Engineer: The target is a DUF1292 domain-containing protein from a Mollicutes bacterium: MKINVNDVITLKDNRQFLVLSDTIYNETRYLYIIELTEEGQEIVDNVKIVKEVVTGDGSKLVTVTDYDEIDYVKEALVESLDKNELI

The starting nanobody, numbered sequentially, is: QVQLVESGGGLAKPGGSLRLSCVATGTIVRFNVGGWYRQAPGKDRELVAEITKSGSTEYADSVKGRFTISRDDAKNAVYLQMSDLKSEDTAVYYCNIYNPSGGDPPVLEVVYWGQGTRVTVSS

Predicted complex (target, then binder):
């Protein structure tokens, strides 16, 4: 399962998120994502940091809630926003 | 990007059969749950059948005994064998794939949907 920057991802509960940027820290991929409305286009101002976790059943996205882990990756994710501007 | 391609839809008579196929393409995809849903005009999308990686299945009451879901993980495919078709089975059929959270609160259940395949059952 491959999620790219600028993808819109859909959750099973129909919430949608736009992938704003990514970074790799300690061989783990982190994503900076923002929630959209159920109509899919309006930003709800709910930003999250998630990480990809690879398991035997496939990969999962896990919300990062640990403050130290956030501190390690947040600056790189924010700086990556400038690099990921399209067009 | 993951894409799901449905096929096998079409026109059938009451009592007939169709086999729907859903193949995940793009980047290599591993997932625990594959499912089939349907949406008739003016109605909400409803579950038809789901199958887990271990082979456990769930069916809507309206299709039990008539439909069989299966999967082929080597082909990244999910199938729906439809038998004894009725006019109420007329709908656009969508497949999806996802990994359930398994009760881990921070896990996001990302789902992928296909674009749909139309099934029409007419007398």
């Amino acid at each position: 399962m491959k999620i790219n920057v600028n993808d819109v991802i859909t959750l099973k509960d129909n919430r949608q998120f736009l992938v704003l940027s990514d970074t790799i820290y300690n061989e783990t991929r982190y994503l900076y994502i923002i929630e959209l409305t159920e109509e899919g286009q309006e930003i709800v101002d709910n930003v999250k940091i998630v990480k990809e976790v690879v398991t035997g059943d496939g990969s999962k996205l896990v919300t990062v809630t640990d403050y130290d882990e956030i501190d390690y990756v947040k600056e790189a994710l924010v700086e990556s926003l400038d690099k990921n501007e399209l067009i | 990007q993951v894409q799901l391609v449905e096929s096998g839809g079409g026109l059938a008579k009451p009592g007939g059969s169709l086999r729907l196929s859903c193949v995940a393409t793009g980047t290599i995809v591993r997932f625990n749950v594959g499912g089939w849903y349907r949406q008739a005009p003016g109605k909400d999308r409803e579950l038809v059948a789901e199958i887990t990686k271990s082979g456990s299945t769930e069916y809507a009451d309206s299709v039990k005994g008539r439909f069989t879901i299966s999967r082929d993980d080597a082909k990244n495919a999910v199938y729906l064998q439809m038998s004894d078709l009725k006019s109420e089975d007329t709908a656009v059929y969508y497949c999806n794939i996802y990994n359930p959270s398994g009760g881990d609160p921070p896990v996001l259940e990302v789902v992928y949907w296909g674009q749909g395949t139309r099934v029409t059952v007419s007398s």

Analyst: All structures and binding outcomes here are computed predictions, not measurements.

Engineer: The first edit is R30P in the binder's CDR1, where arginine brushes target residues V54 through G58. Which way does binding move?

Analyst: Neither way, in the prediction, so the starting design stays the parent. Proline only grazes target G58, which suggests the arginine's light contacts contribute little here.

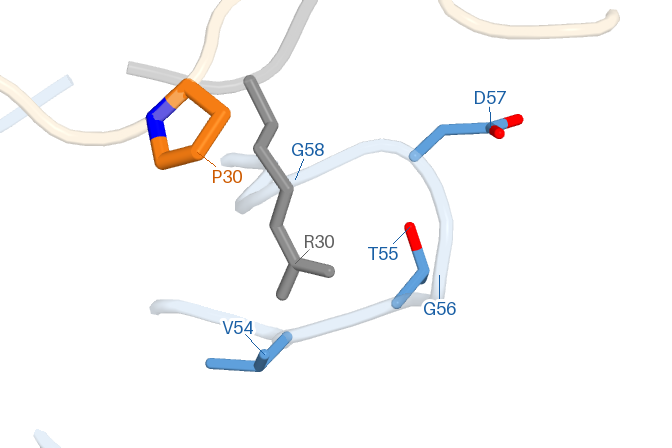
R30P beside target V54 through G58, with the old side chain gray, the new one orange and target residues blue. Only one of the repeated predictions is pictured each time, with dashes for its possible hydrogen bonds; some don't hold up in repeat predictions, and the text doesn't count them.

Engineer: In CDR3, D104 has no steady target contact, while V110 rests against target I9 and L61. Is D104N with V110I harmful or helpful?

Analyst: Helpful, as modelled, and this becomes the parent. N104 still has no steady partner, and I110 meets the same residues. Its extra carbon may fill that hydrophobic patch better, or losing a negative charge may suit an acidic target; the pair can't be separated.

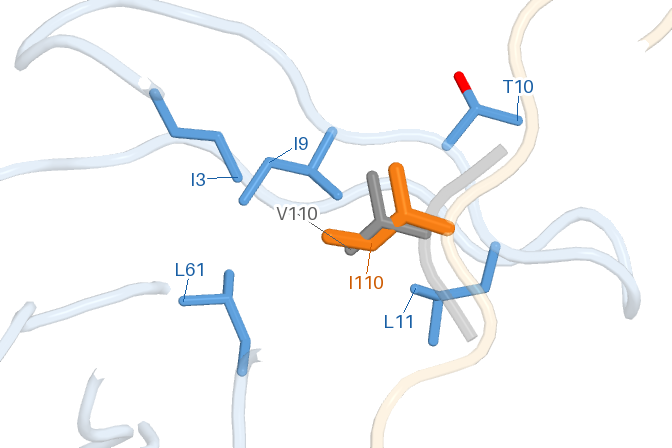
V110I with target I3, I9, T10, L11 and L61.

Engineer: Binder L108, in CDR3, touches target L11 and L61 and hydrogen-bonds backbone to backbone with L61. Does L108I make a stronger partner?

Analyst: No, a far weaker one is predicted, with no reliable placement on the target. Isoleucine is equally greasy but branches nearer the backbone, so shape probably matters here.

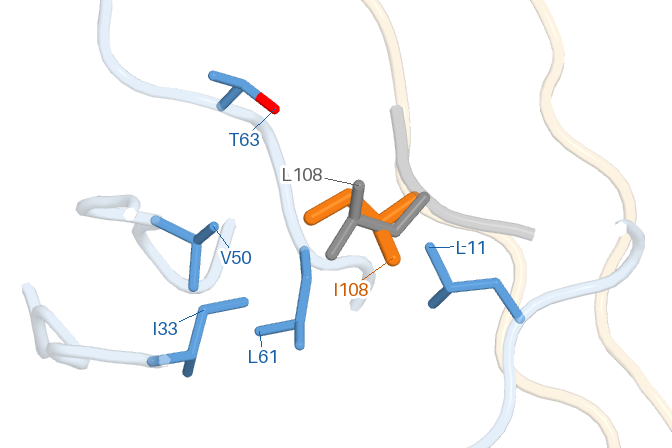
L108I with target L11, I33, V50, L61 and T63.

Engineer: Binder P106 hydrogen-bonds through its backbone to target T63. How does binding change with P106L?

Analyst: Predicted binding improves, and the edit is carried forward. L106 keeps those bonds and leans on T63, while binder L108 gains contact with target V50. Removing proline's rigid ring may let CDR3 settle more closely.

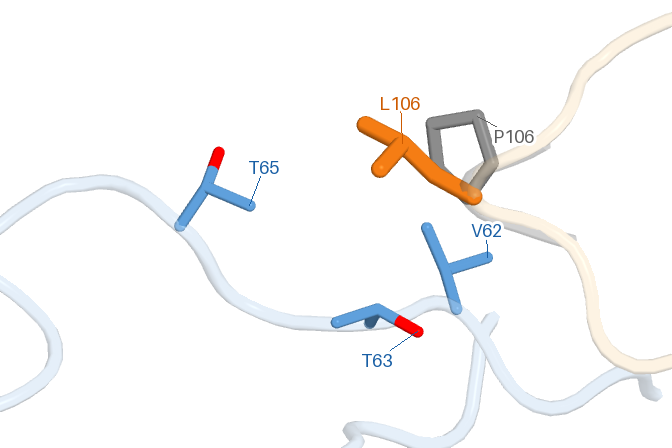
P106L with target V62, T63 and T65.

Engineer: Binder L108 now sits against target L11, V50 and L61, and Y112 against target M1. Does L108E with Y112F hurt or help?

Analyst: It hurts badly in the model. E108 loses V50 but forms a salt bridge with target K48 and a hydrogen bond to T63; F112 still touches M1. Binder N32 and N99 also gain hydrogen bonds. These additions may not repay the cost of putting a charge among hydrophobic residues, though Y112F could contribute.

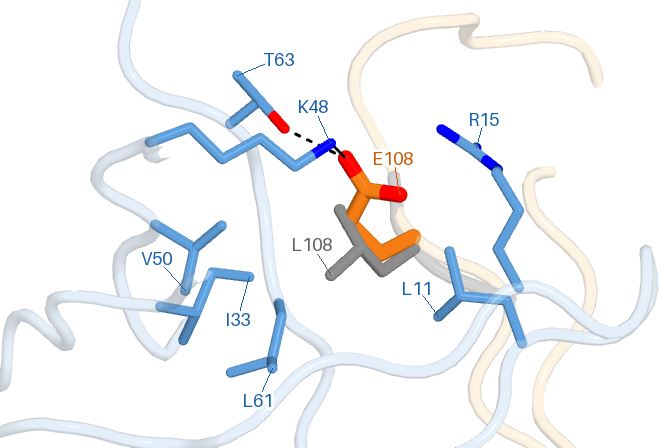
L108E with target L11, K48, V50, L61 and T63.

Engineer: Binder N99 grazes target S59. V111 pairs with the backbone of target T10 and touches T10, L11 and K12. Is the N99D, V111L variant a stronger partner?

Analyst: No, it is expected to be much weaker. D99 still grazes S59, and L111 keeps the backbone bond but nestles only against K12. Valine's compact branch may suit this strand-like pairing better, although the new charge is also a suspect.

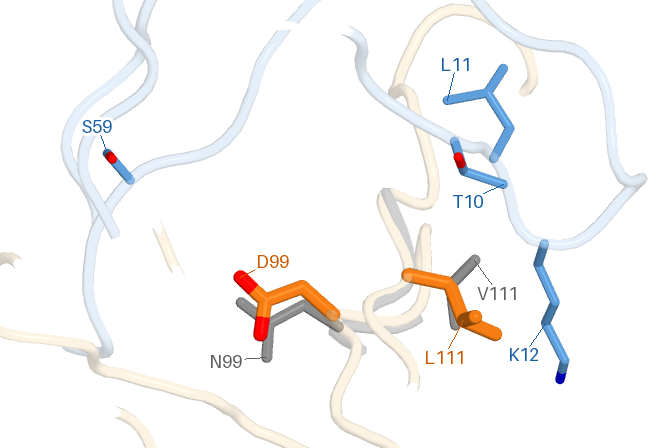
V111L and N99D with target T10, L11, K12 and S59.

Engineer: Next come L108W, I110M, V111H and Y112M. The old residues cover target L11, V50 and L61, along with T10, K12 and M1. Where does binding go?

Analyst: Sharply down in the prediction, with no dependable bound structure. Tryptophan may be too bulky for leucine's site, but no single edit can be blamed.

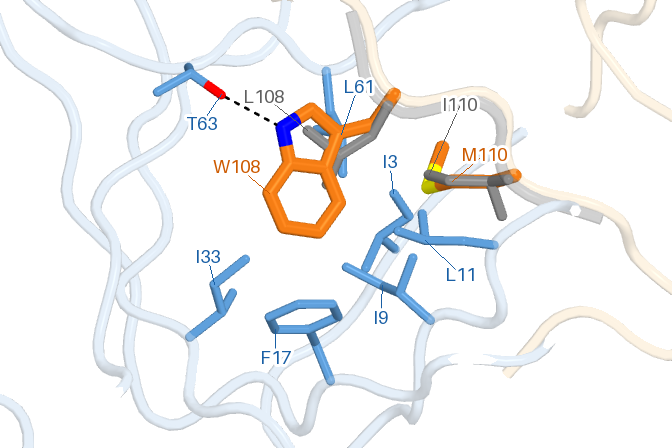
L108W and I110M with target I3, I9, L11, F17, I33 and L61.

Engineer: Binder T27 touches target K2, Y98 lies against target K12, N99 grazes target S59, and E109 pairs with K12's backbone. Are T27S, Y98R, N99Y and E109A together harmful or helpful?

Analyst: Very harmful, as computed, and the complex can't be placed with confidence. Adding arginine and removing glutamate near target K12 might create repulsion, but that is conjecture.

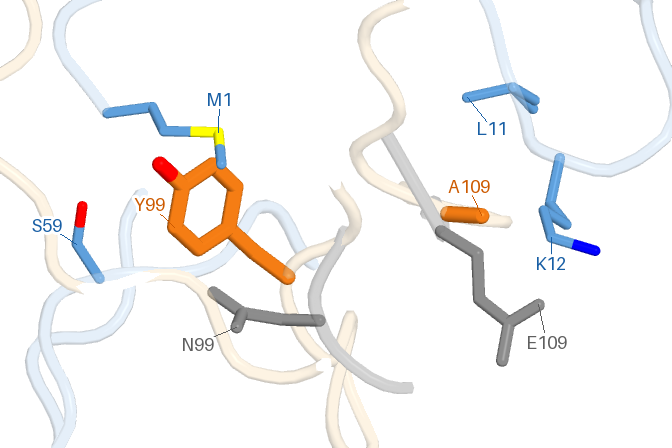
E109A and N99Y, laid onto the parent's pose, with target M1, L11, K12 and S59.

Engineer: Binder L106 leans on target T63 and bonds to it through the backbone. Does L106N give a stronger partner?

Analyst: No, an equivalent one is predicted, so leucine stays. Asparagine keeps the hydrogen bonds without the packing. The earlier gain may therefore owe more to removing proline than to adding leucine.

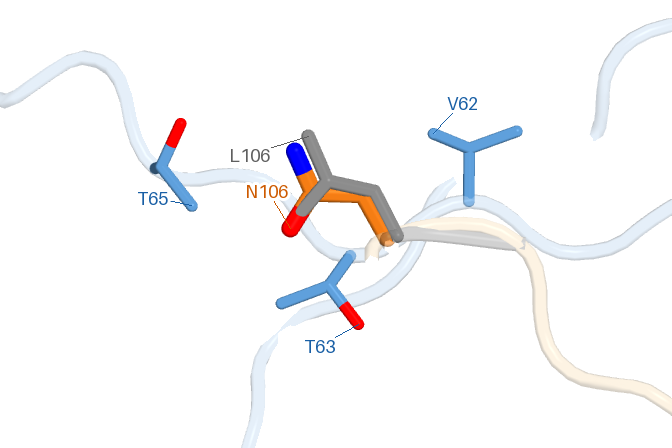
L106N with target V62, T63 and T65.

Engineer: Binder R30 now rests against target D57, and L106 against T63. Which direction does R30T with L106Y take binding?

Analyst: The prediction stays level and the parent stands. T30 hydrogen-bonds to D57's backbone, while Y106 keeps the T63 interactions and reaches target T65. Both positions seem tolerant, and extra contact brings no evident benefit.

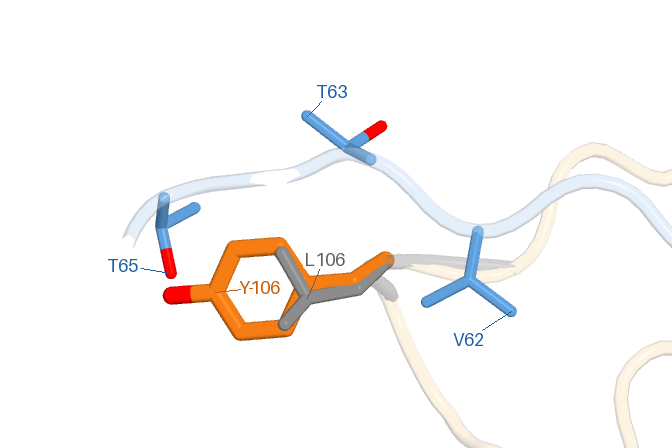
L106Y with target V62, T63 and T65.

Engineer: Binder V111 lies along target T10, L11 and K12. Is V111N alone helpful or harmful?

Analyst: Severely harmful in the model, leaving no trustworthy pose. Asparagine is polar and less inclined to form strands, so it may undermine both the packing and the backbone pairing with T10.

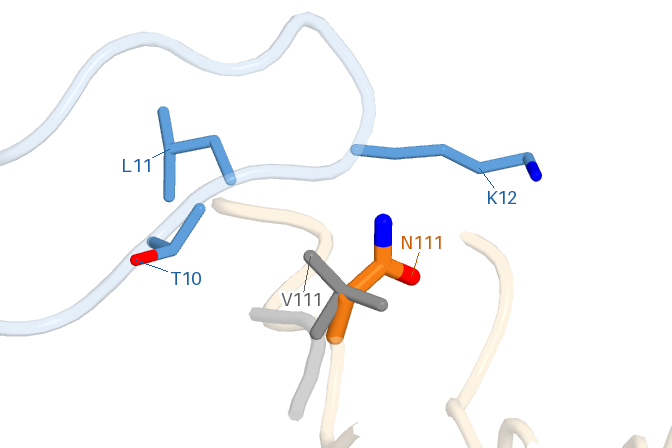
V111N with target T10, L11 and K12.

Engineer: Binder I110 sits against target L61. Would I110L make a stronger partner?

Analyst: No, a weaker one is predicted, even though leucine reaches target I3, I9 and L11 as well as L61. The contacts don't explain the loss. Perhaps branching next to the backbone, which valine and isoleucine share, steadies this extended stretch.

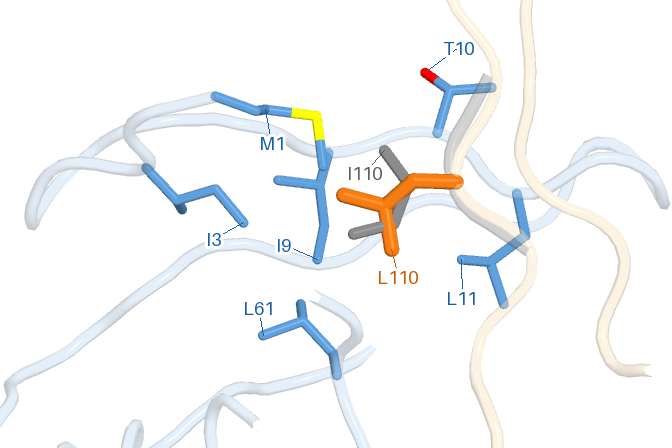
I110L with target I3, I9, L11 and L61.

Engineer: In CDR1, I28 and G34 have no steady target contact and N32 skims target D57; in CDR3, Y98 touches target K12. How does binding respond to I28S, N32K, G34M and Y98W?

Analyst: It improves in the prediction, making this the parent. W98 lies against K12, S28 grazes D57, and binder F31 now meets D57 too. K32 and M34 have no steady target contact. A broader ring may cradle the lysine better, or CDR1 may be reshaped; the credit belongs to the group.

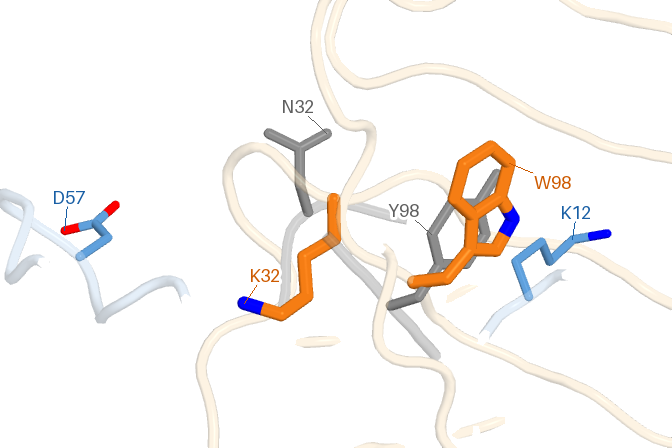
Y98W and N32K with target K12 and D57.

Engineer: Binder S28 only skims target D57. Is S28G harmful or helpful?

Analyst: Roughly neutral, as modelled, so serine stays. Glycine loses that touch while binder V29 meets target M1, suggesting the serine side chain matters little.

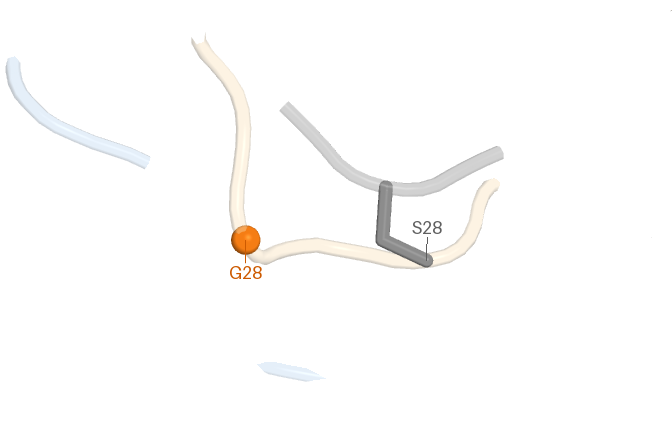
S28G, with the old binder laid onto the new pose and no target residue close enough to draw.

Engineer: Binder P100 brushes target K60, and L108 sits among target L11, V50 and L61. Do P100V and L108H yield a stronger partner?

Analyst: No, a far weaker one is expected. V100 has no steady contact. H108 keeps L61, touches target V62 and hydrogen-bonds to T63, but loses L11 and V50. Binder L106 reaches T65 yet gives up a bond to T63. Lost hydrophobic packing is a plausible cause, though removing proline may matter too.

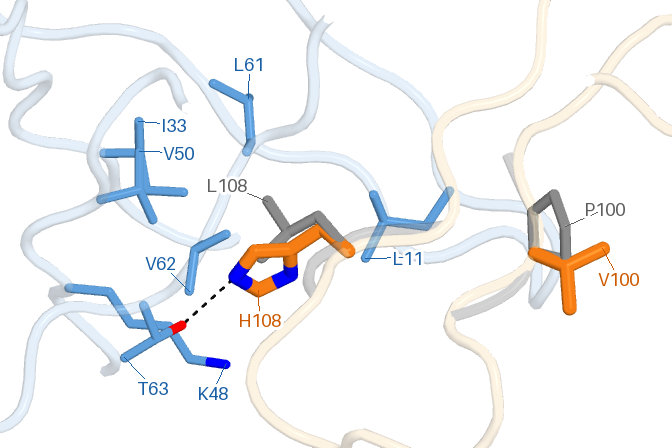
L108H and P100V with target L11, V50, L61, V62 and T63.

Engineer: Binder F31 touches target D57, and V111 spans target T10 through K12. Which way do F31Y and V111E move binding?

Analyst: Predicted binding deteriorates. Y31 merely grazes target T55. E111 keeps its backbone bond and forms a salt bridge with K12, but no longer fits against T10 and L11. That bridge and a new backbone bond between binder G26 and target K2 apparently don't make up for the lost packing at either position.

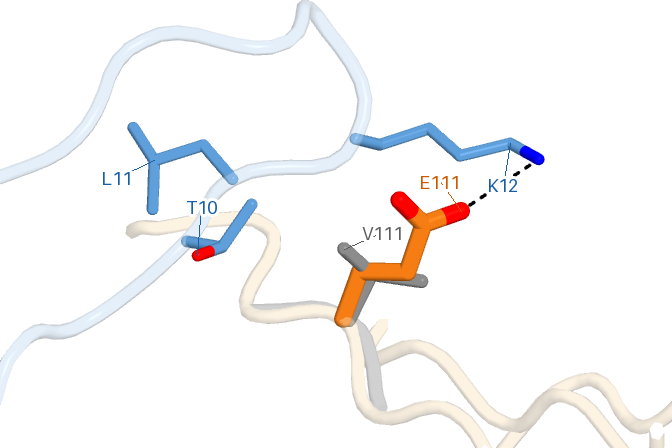
V111E with target T10, L11 and K12.

Engineer: Back at binder S28, with its light touch on target D57, does S28N help or harm?

Analyst: Neither, in the prediction, and the parent is unchanged. Asparagine makes no steady contact, which fits a peripheral position.

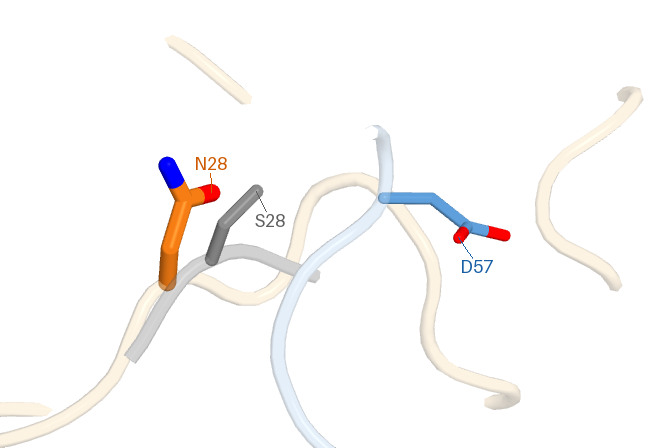
S28N near target D57.

Engineer: Binder R30 now forms a salt bridge with target D57, L108 occupies its hydrophobic site, E109 pairs with target K12's backbone, and Y112 skims target I3. Do R30Y, L108I, E109S and Y112D give a stronger partner?

Analyst: No, the modelled partner is much weaker. Y30 and D112 lack steady contacts, and I108 loses target V50. S109 keeps the backbone bond, but binder framework residue Y37 loses its hydrogen bond to K12. L108I was damaging alone, so it is a likely contributor.

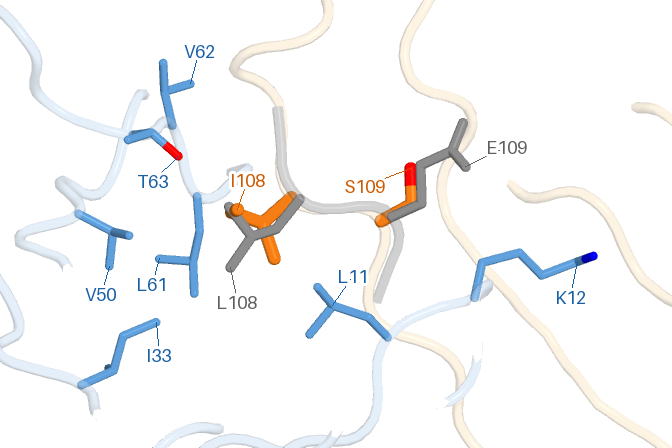
L108I and E109S with target L11, K12, V50 and L61.

Engineer: Binder F31 touches target D57, V107 touches target K60, L108 meets target L11, V50 and L61, and Y112 skims target I3. How does binding shift with F31N, V107I, L108I and Y112K?

Analyst: Steeply downward, as computed. N31 loses D57, I107 only brushes target L61 and V62, and binder I110 loses target I9. Binder K112 and V2 meet target M1. I108 retains leucine's partners, so if it contributes, the cause is probably subtler than which residues it touches.

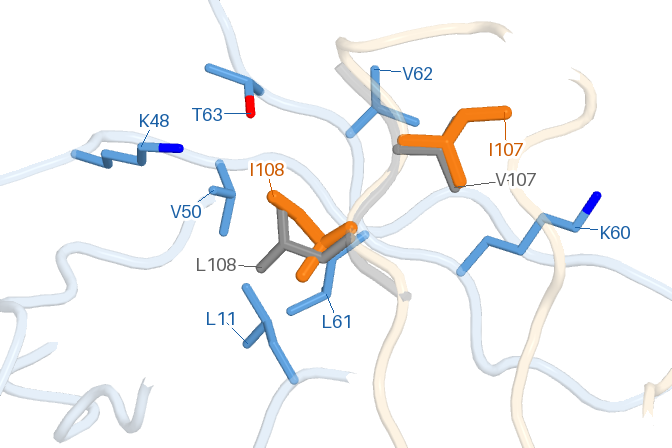
L108I and V107I with target L11, V50, K60, L61 and V62.

Engineer: Which design comes out best, and what does this target want?

Analyst: The best carries I28S, N32K, G34M, Y98W, D104N, P106L and V110I. It is predicted to bind far better than the start, with a confidently modelled interface: QVQLVESGGGLAKPGGSLRLSCVATGTSVRFKVMGWYRQAPGKDRELVAEITKSGSTEYADSVKGRFTISRDDAKNAVYLQMSDLKSEDTAVYYCNIWNPSGGNPLVLEIVYWGQGTRVTVSS

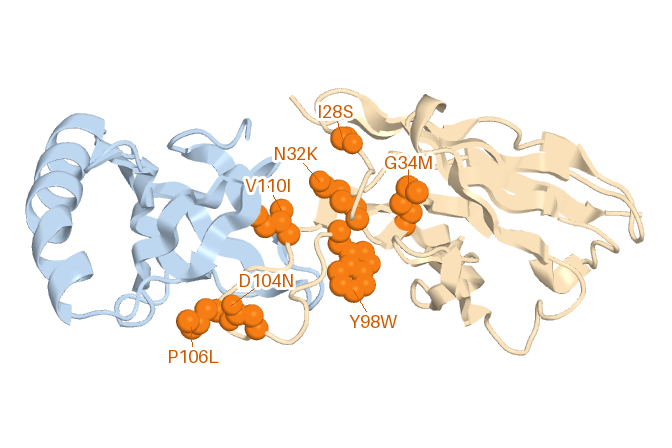
The final complex, with the target pale blue, the binder pale orange and side chains that differ from the start as orange spheres.

Analyst: The predictions favor an extended CDR3 whose backbone pairs with target T10, K12, L61 and T63. They favor binder L108 against target L11, V50 and L61, I110 against I9 and L61, and V111 along T10 through K12. Binder V107 adds contact with target K60, W98 and Y37 flank target K12, and R30 and F31 meet target D57, though these contacts aren't individually shown to be necessary. Binder positions 28 and 30 appear tolerant, and 106 accepts varied side chains in place of proline.

The predictions argue against polar, charged or bulky replacements at binder 108 and 111, even when they add a salt bridge. They also disfavor swapping leucine and isoleucine at 108 or 110, where side-chain shape seems to count as much as hydrophobicity.